Scientist: The target is RPABC3 from flowering plants, a subunit shared by RNA polymerases I, II and III. Its sequence is: MVETLFQDIFRVVGLDPDGKKFDKVTRIEAKSEQFDMYMQLDVNTDIYPLHEGDKFMMVLASTLNLDGTPDTGYFTPGGRKSLADKFEYVMNGKLYRISEEGSGANLKADIYVSFGGLLMMLKGDPSIAAKFELDQRLFILMRKADRQ

The starting design, a helical minibinder of 88 residues, is: SFEELEEELEFILRFVVNEKNEEAGEVFLESFIPEKAKRDPRAKRLIREVVRAYRKAEALPPEEAEEARGEAEGAFERFLEALREVLQ

Folding the sequences together gives this model.
Amino acid sequence: MVETLFQDIFRVVGLDPDGKKFDKVTRIEAKSEQFDMYMQLDVNTDIYPLHEGDKFMMVLASTLNLDGTPDTGYFTPGGRKSLADKFEYVMNGKLYRISEEGSGANLKADIYVSFGGLLMMLKGDPSIAAKFELDQRLFILMRKADRQ
Amino acid sequence: SFEELEEELEFILRFVVNEKNEEAGEVFLESFIPEKAKRDPRAKRLIREVVRAYRKAEALPPEEAEEARGEAEGAFERFLEALREVLQ
């Protein structure tokens, strides 16, 4: 089994919600198909096109090692299988904010990550925050789902 | 090819137990099979059996999980067999 910080299937429900457009980058809005999860994410759509209605598997992981061992910073070409080998789009980033909003049964956690300036906000059940730490480095991995 | 689909499903299966619950795992796995296969009357049952078996095996201590892993592998093989029948 692969240990992850978070994973879900999302569907793109909007593009560039602020009306602003940047060269080669699109801010997507996405929602979980089965659960009340919401994400905004900046994507390099020049290399990874996404459109409204697209579904994708999204994984957040602290390491690309398939056995879950920490990244060592040492590069070993061809010597070890990587989680990234099976995904279509990968970014490395740093978690810069964890917060909560709402109260009682409506309490939600907000997770904020910067992938070299490309921003993610992930909102969902407070339990999702349990695996995240401020200033933690992590990877986002994405691949299309529901093909054909 | 079916071999490519089988390899993809073997990979995806590694993530199934990370889903919130059994139902979420079923929806997750279903997202990676062709639409034609989803229409087969056996599909929901076989998907549920795979997800349930792998979650059961993951919930056990490693020293107690051998039999459950065998059952999970059996469920996956039955799922693949049915999938092959539908898609050929």
């Amino acid at each position: 089994m692969v240990e992850t910080l978070f994973q879900d299937i999302f569907r793109v429900v909007g593009l560039d919600p602020d009306g602003k457009k940047f060269d080669k980058v699109t801010r997507i809005e996405a929602k979980s198909e089965q659960f009340d999860m919401y994400m905004q994410l900046d994507v390099n759509t020049d290399i990874y096109p996404l459109h409204e209605g697209d579904k994708f598997m999204m994984v957040l992981a602290s390491t690309l090692n398939l056995d879950g061992t920490p990244d060592t910073g040492y590069f070993t070409p061809g010597g070890r299988k990587s989680l990234a080998d099976k995904f279509e789009y990968v970014m490395n980033g740093k978690l810069y904010r964890i917060s909560e909003e709402g109260s009682g049964a409506n309490l939600k956690a907000d997770i904020y990550v910067s992938f070299g300036g490309l921003l993610m906000m992930l909102k969902g059940d407070p339990s999702i925050a349990a695996k995240f730490e401020l200033d933690q480095r992590l990877f986002i991995l994405m691949r299309k789902a529901d093909r054909q | 090819s079916f071999e490519e689909l089988e390899e993809e499903l073997e990979f995806i299966l590694r993530f199934v137990v990370n889903e919130k619950n059994e139902e979420a795992g079923e929806v997750f796995l279903e997202s990676f099979i062709p639409e034609k296969a989803k229409r087969d009357p056996r599909a929901k049952r076989l998907i549920r059996e795979v997800v349930r078996a792998y979650r059961k095996a993951e919930a056990l201590p490693p020293e107690e999980a051998e039999e459950a892993r065998g059952e999970a592998e059996g469920a996956f093989e039955r799922f693949l067999e049915a999938l092959r029948e539908v898609l050929q």

Where does it sit?

Colleague: Mainly its first two helices lie against a patch of target strands, bordered by loops and a helix. The structures and binding effects here are all computed predictions, not measurements.

Scientist: Each step edits the best design so far. How does F28Y alter the way the binder recognises the target?

Colleague: Predicted recognition worsens. Binder F28, in helix 2, rests against target I9 and M57. The variant has no reliable placement, so I can only infer that the added hydroxyl is poorly accommodated in these surroundings.

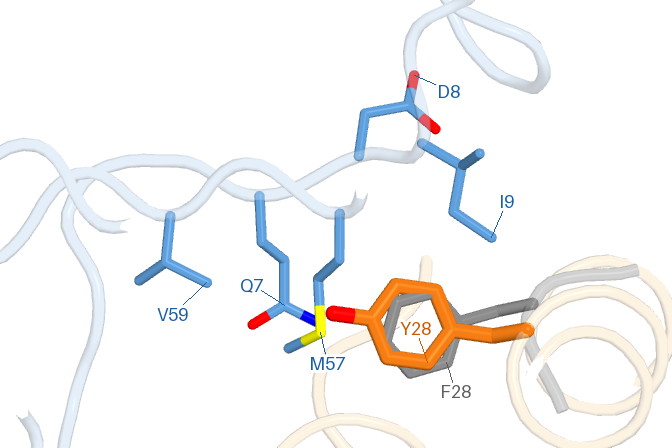
F28Y near target I9 and M57, with the old side chain gray, the new one orange and target residues blue. The close-ups each come from a single predicted structure, whose polar contacts are dashed; the text goes by what most predictions agree on, which may be fewer bonds.

Scientist: Could L13F with F15T give a tighter hold?

Colleague: No, the predicted hold is far looser. In helix 1, binder L13 only grazes target M1, but F15 nestles among target V2, T4, Q7, M57, V59, L83 and F87. No dependable pose emerges. Losing that ring is the likelier cause, though the edits come together.

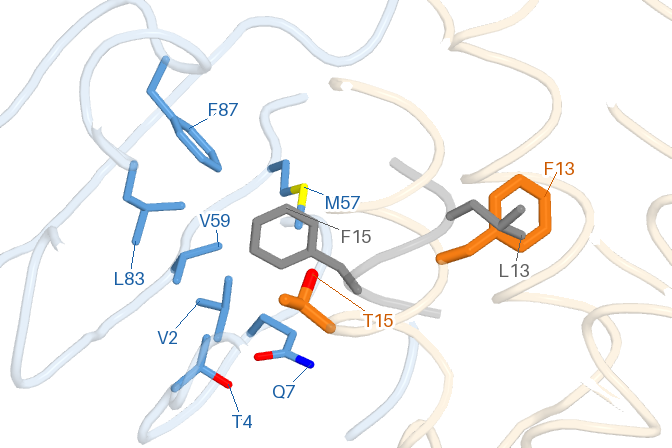
L13F and F15T, with target V2, Q7, M57 and F87.

Scientist: Does E35Y weaken binding?

Colleague: No, predicted binding looks unaffected. Binder E35, in helix 3, brushes target Q148, and tyrosine merely skims R147 and Q148. The edit is not kept.

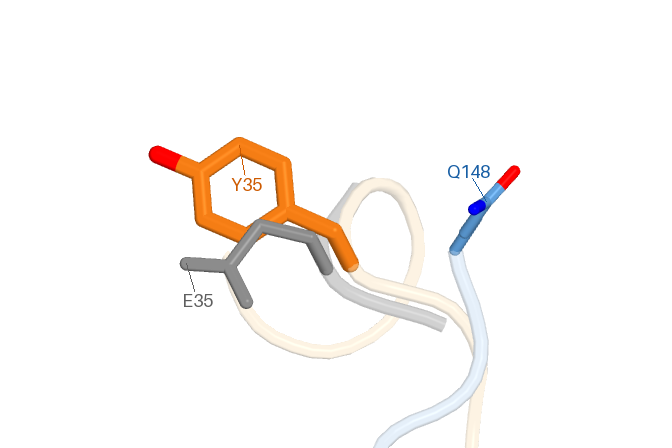
E35Y beside target Q148.

Scientist: What does F11R do to recognition?

Colleague: It is predicted to worsen. Binder F11, in helix 1, lies against target L83, K86 and F87. Arginine's placement is uncertain, but its charge probably suits neither the hydrophobic residues nor the lysine.

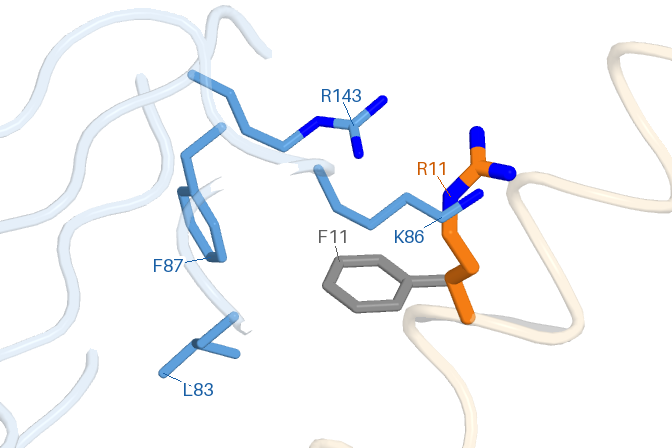
F11R laid onto the earlier pose, with target L83, K86 and F87.

Scientist: Could E19Q tighten the hold?

Colleague: No, the modelled hold loosens. Binder E19, in the loop after helix 1, hydrogen-bonds to target Q7. Neutral glutamine may be a poorer acceptor, though there is no clear pose to confirm that.

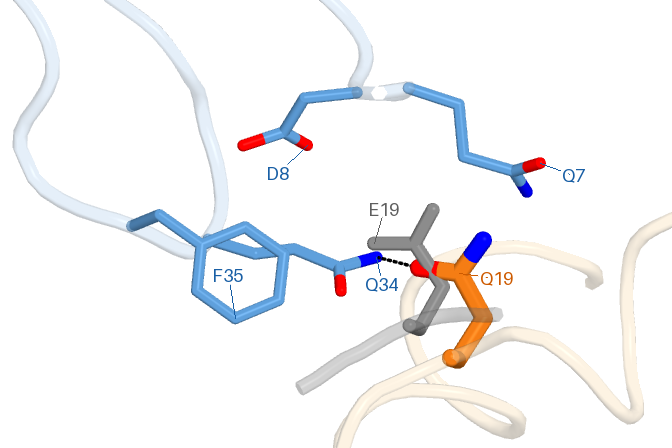
E19Q near target Q7 and D8.

Scientist: Does E19L with F28Y weaken binding?

Colleague: Yes, greatly, in the prediction, and the pose is unresolved. Leucine's side chain cannot hydrogen-bond to target Q7, which plausibly adds to the cost of F28Y alone.

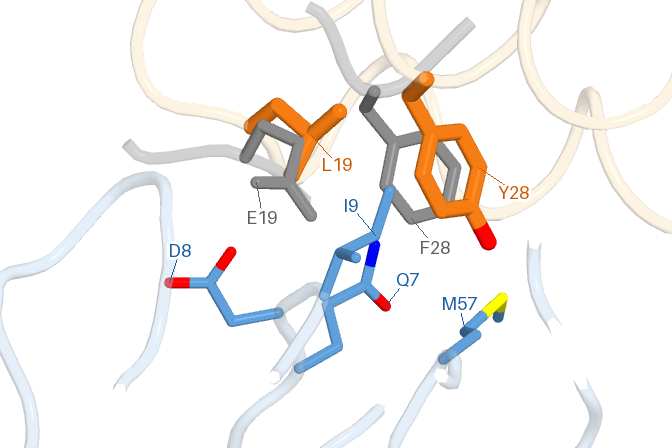
E19L and F28Y, with target Q7, I9 and M57.

Scientist: How does F15S affect recognition?

Colleague: Computed recognition worsens, with no trustworthy pose. Small, polar serine probably cannot fill the space that binder F15 occupies between target M57, V59 and F87.

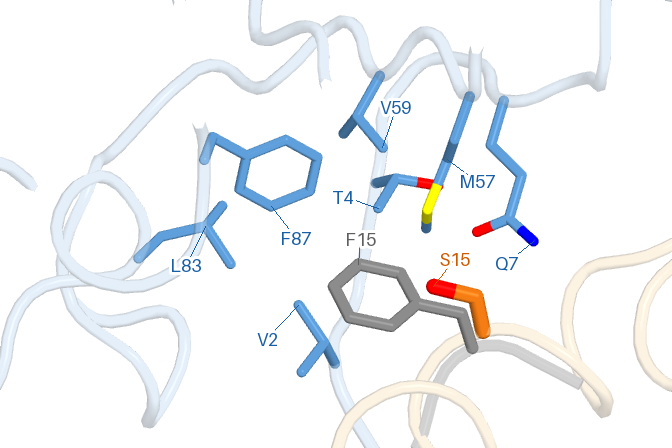
F15S laid onto the earlier pose, with target M57, V59 and F87.

Scientist: Could F28A give a firmer grip?

Colleague: No, a looser one is expected. The variant cannot be placed reliably, but a methyl group presumably falls short of target I9 and M57, which the ring covers.

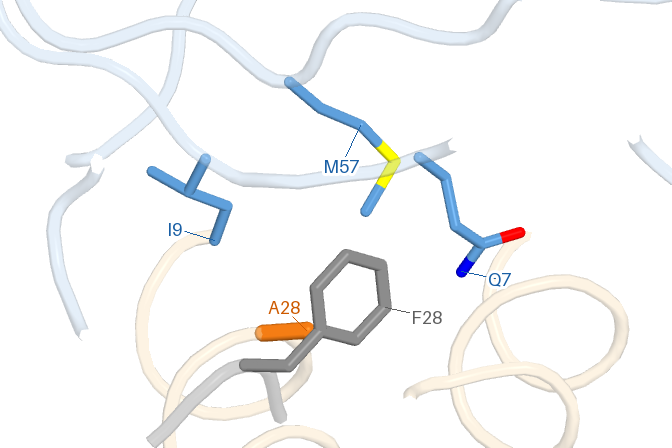
F28A near target I9 and M57.

Scientist: Does E8R with E30H weaken binding?

Colleague: Yes, it is predicted to. Binder E8, in helix 1, forms a salt bridge with target R143, while E30, in helix 2, has no lasting target contact. Repulsion between the arginines is plausible, but the pose is uncertain and neither edit is isolated.

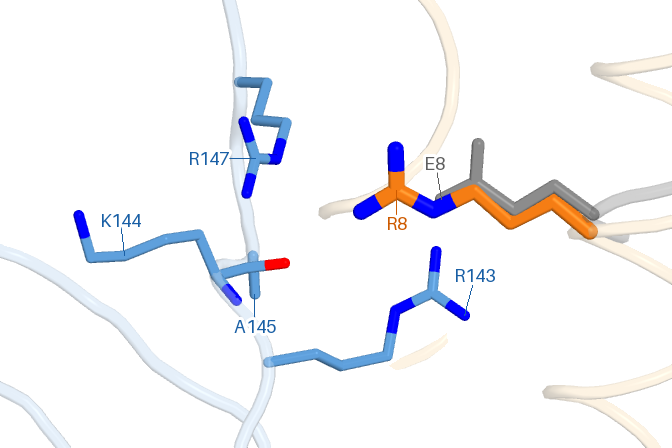
E8R laid onto the earlier pose, near target R143.

Scientist: How does A24V change recognition?

Colleague: Predicted recognition is about the same. Either residue in helix 2 leans on target F35. Binder F28 gains contact with target D8, while binder R14, N18 and K20 each lose an interaction. Alanine stays.

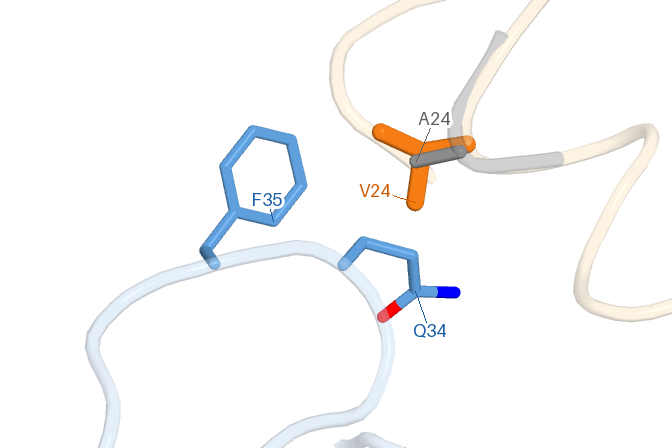
A24V beside target Q34 and F35.

Scientist: Could F32D with E35R tighten the hold?

Colleague: No, the computed hold is looser, with no settled pose. Binder F32, in helix 2, sits against target I9, M57 and A145, whereas E35 is peripheral. I suspect the charge on that hydrophobic patch, without excluding the arginine.

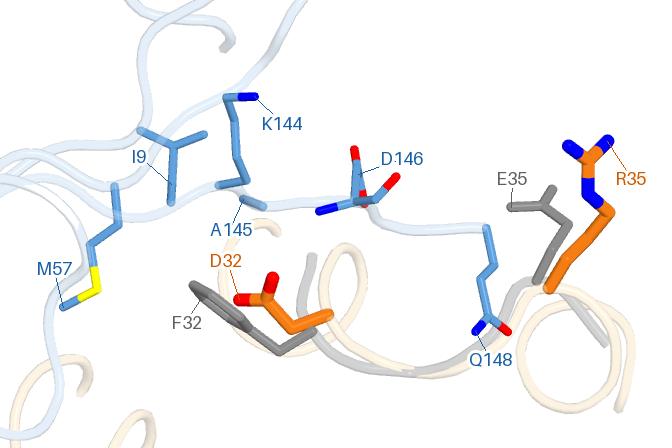
F32D and E35R laid onto the earlier pose, with target I9, M57, A145 and Q148.

Scientist: Does F32T weaken binding?

Colleague: Yes, predicted binding falls sharply. Short, polar threonine probably cannot cover the same patch. Without a reliable pose, contacts cannot explain why it fares worse than the previous pair.

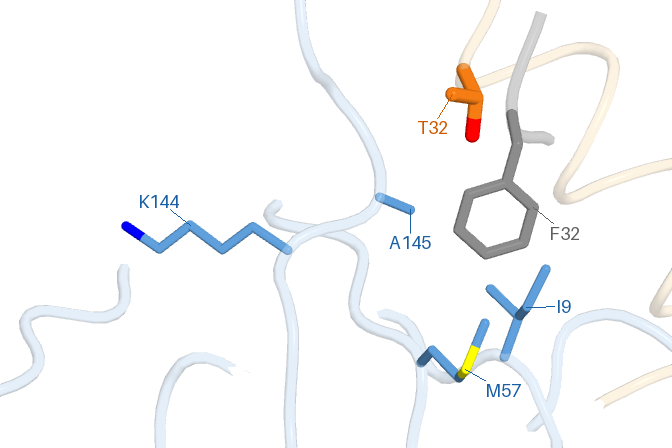
F32T near target I9, M57 and A145.

Scientist: How does R14E alter recognition?

Colleague: Predicted recognition improves, so this replaces the start as the best design so far. In helix 1, glutamate still touches target V2 but loses arginine's backbone hydrogen bond to it. Binder E19 gains packing against target Q7 as binder N18 loses it. These shifts don't clearly explain the gain.

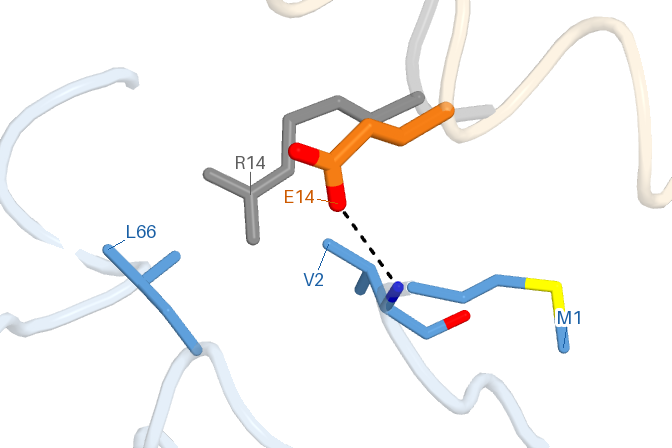
R14E near target M1, V2 and L66.

Scientist: With E14 carried forward, could F15I strengthen the hold?

Colleague: No, the modelled hold is much looser, and the pose is in doubt. Isoleucine is hydrophobic too, so the hollow around target M57, V59 and F87 seems to need the flat ring's shape and reach.

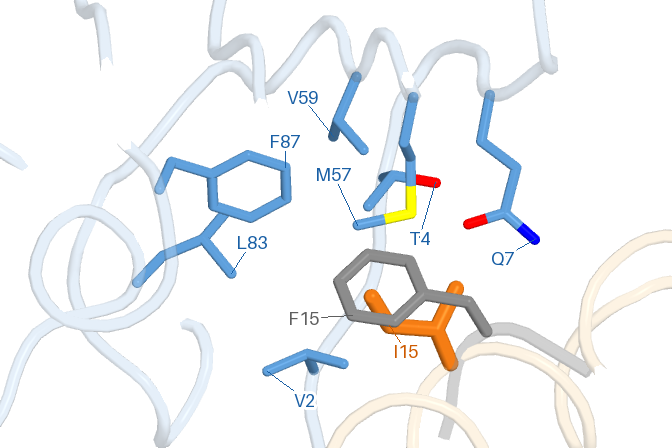
F15I among target V2, M57, V59 and F87.

Scientist: Does F32L weaken binding?

Colleague: Yes, according to the prediction. Binder F32 now touches target M57, R143 and A145, while leucine reaches only A145. Binder S31 picks up target I9, but binder S31 and K38 lose their bonds to target D146, and binder F11 loses target L83. The smaller side chain may let the binder shift.

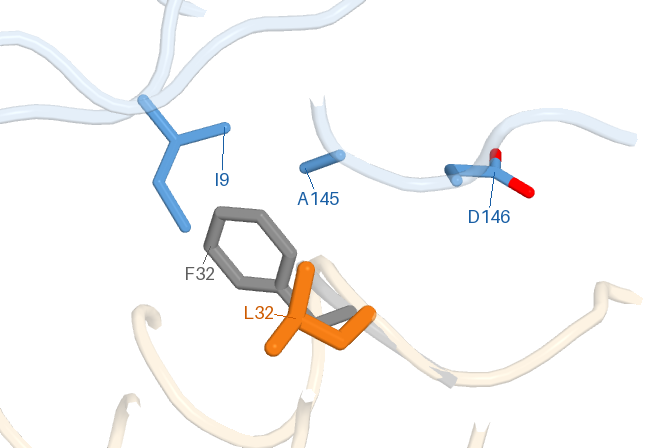
F32L with the old binder laid onto the new pose, near target I9, A145 and D146.

Scientist: What happens to recognition with V17I?

Colleague: It is essentially unchanged in the model. Binder V17, in helix 1, rests on target M1, which isoleucine only grazes. That contact seems to matter little, and valine stays.

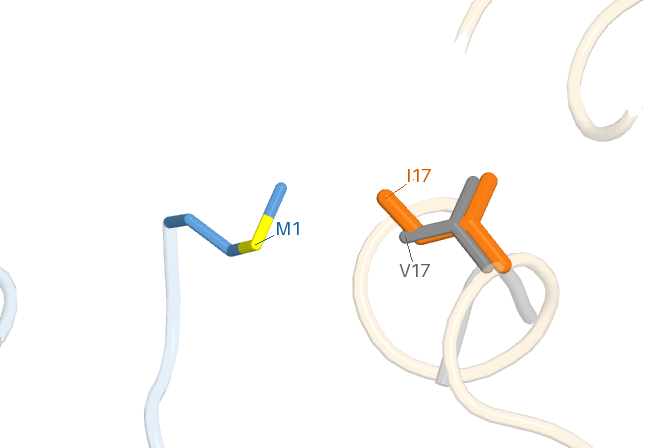
V17I beside target M1.

Scientist: Could F28M with S31F give a tighter hold?

Colleague: Yes, a tighter hold is predicted, and both edits are kept. Binder M28 retains target I9 and M57 but not D8. Also in helix 2, position 31 trades a backbone hydrogen bond with target D146 for packing against I9, K55, F56, K144 and A145. Some helix 1 contacts shift too. The newly covered surface may explain the gain, but neither edit appears alone.

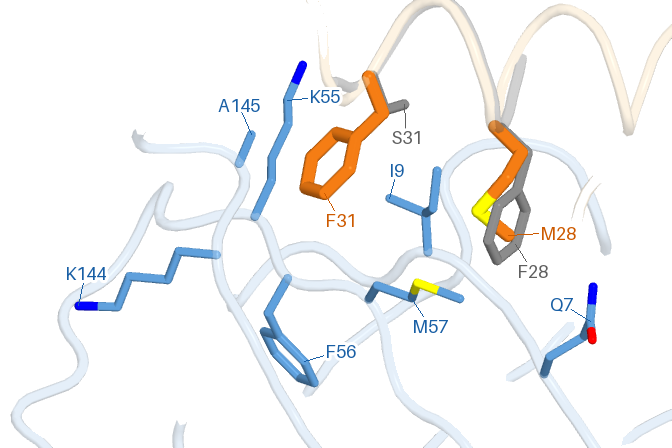
F28M and S31F, with target I9, K55, F56, M57, K144 and A145.

Scientist: Does E8W weaken binding?

Colleague: No, it strengthens predicted binding and is carried forward. The salt bridge goes, but tryptophan lies against target K86, F87 and R143, while binder F32 loses contact with R143. A broad ring can pair with both aromatic and positively charged side chains, which may outweigh an exposed ion pair.

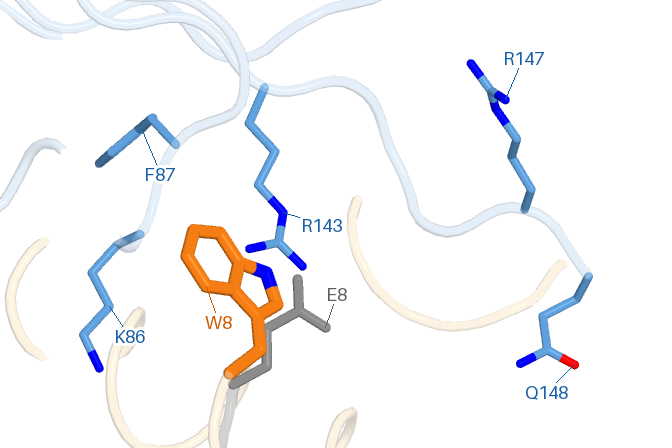
E8W beside target K86, F87 and R143.

Scientist: How does M28Y alter recognition?

Colleague: Predicted recognition improves, and the edit is kept. Tyrosine retains target I9 and M57, adds packing against Q7, and hydrogen-bonds to Q7 and the backbone of D8. Binder N18 also gains hydrogen bonds to target T4 and Q7. Tyrosine fares worse in the starting design, so the intervening edits may help seat its hydroxyl, although here it also replaces methionine rather than phenylalanine.

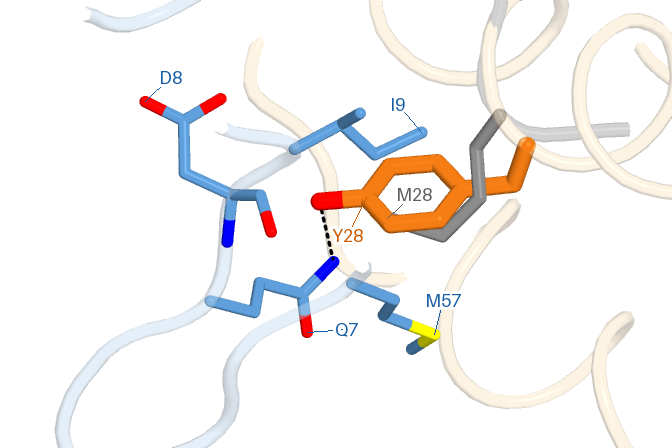
M28Y with target Q7, D8, I9 and M57.

Scientist: Which design ranks best overall?

Colleague: The one carrying E8W, R14E, F28Y and S31F, predicted to bind far better than the start. Its sequence is: SFEELEEWLEFILEFVVNEKNEEAGEVYLEFFIPEKAKRDPRAKRLIREVVRAYRKAEALPPEEAEEARGEAEGAFERFLEALREVLQ

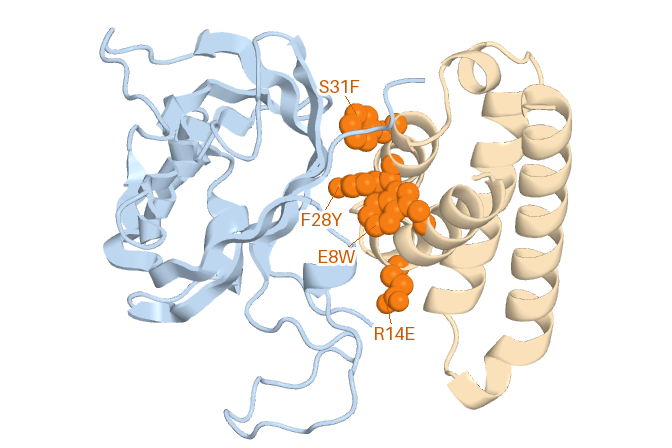
The final complex, with the target pale blue, the binder pale orange and the side chains changed from the start as orange spheres.

Scientist: So what does this target want from a binder?

Colleague: The predictions favor aromatic rings over the hydrophobic strand surface around target I9, M57 and V59: phenylalanine at binder positions 15 and 32, and probably 31. Binder F11 and W8 extend that cover toward target L83, K86, F87 and R143. Tyrosine suits binder position 28, combining packing with hydrogen bonds, but is favored only alongside the other retained edits. At the polar edge, they favor glutamate at binder positions 14 and 19, with binder N18 and E19 bonding to target Q7.

They argue against smaller or polar replacements at binder positions 15 and 32, even isoleucine at 15 or leucine at 32. They also disfavor alanine at 28, glutamine at 19, and arginine at 11 and probably 8, where the target is already positively charged. The single edits at binder positions 17, 24 and 35 make little predicted difference.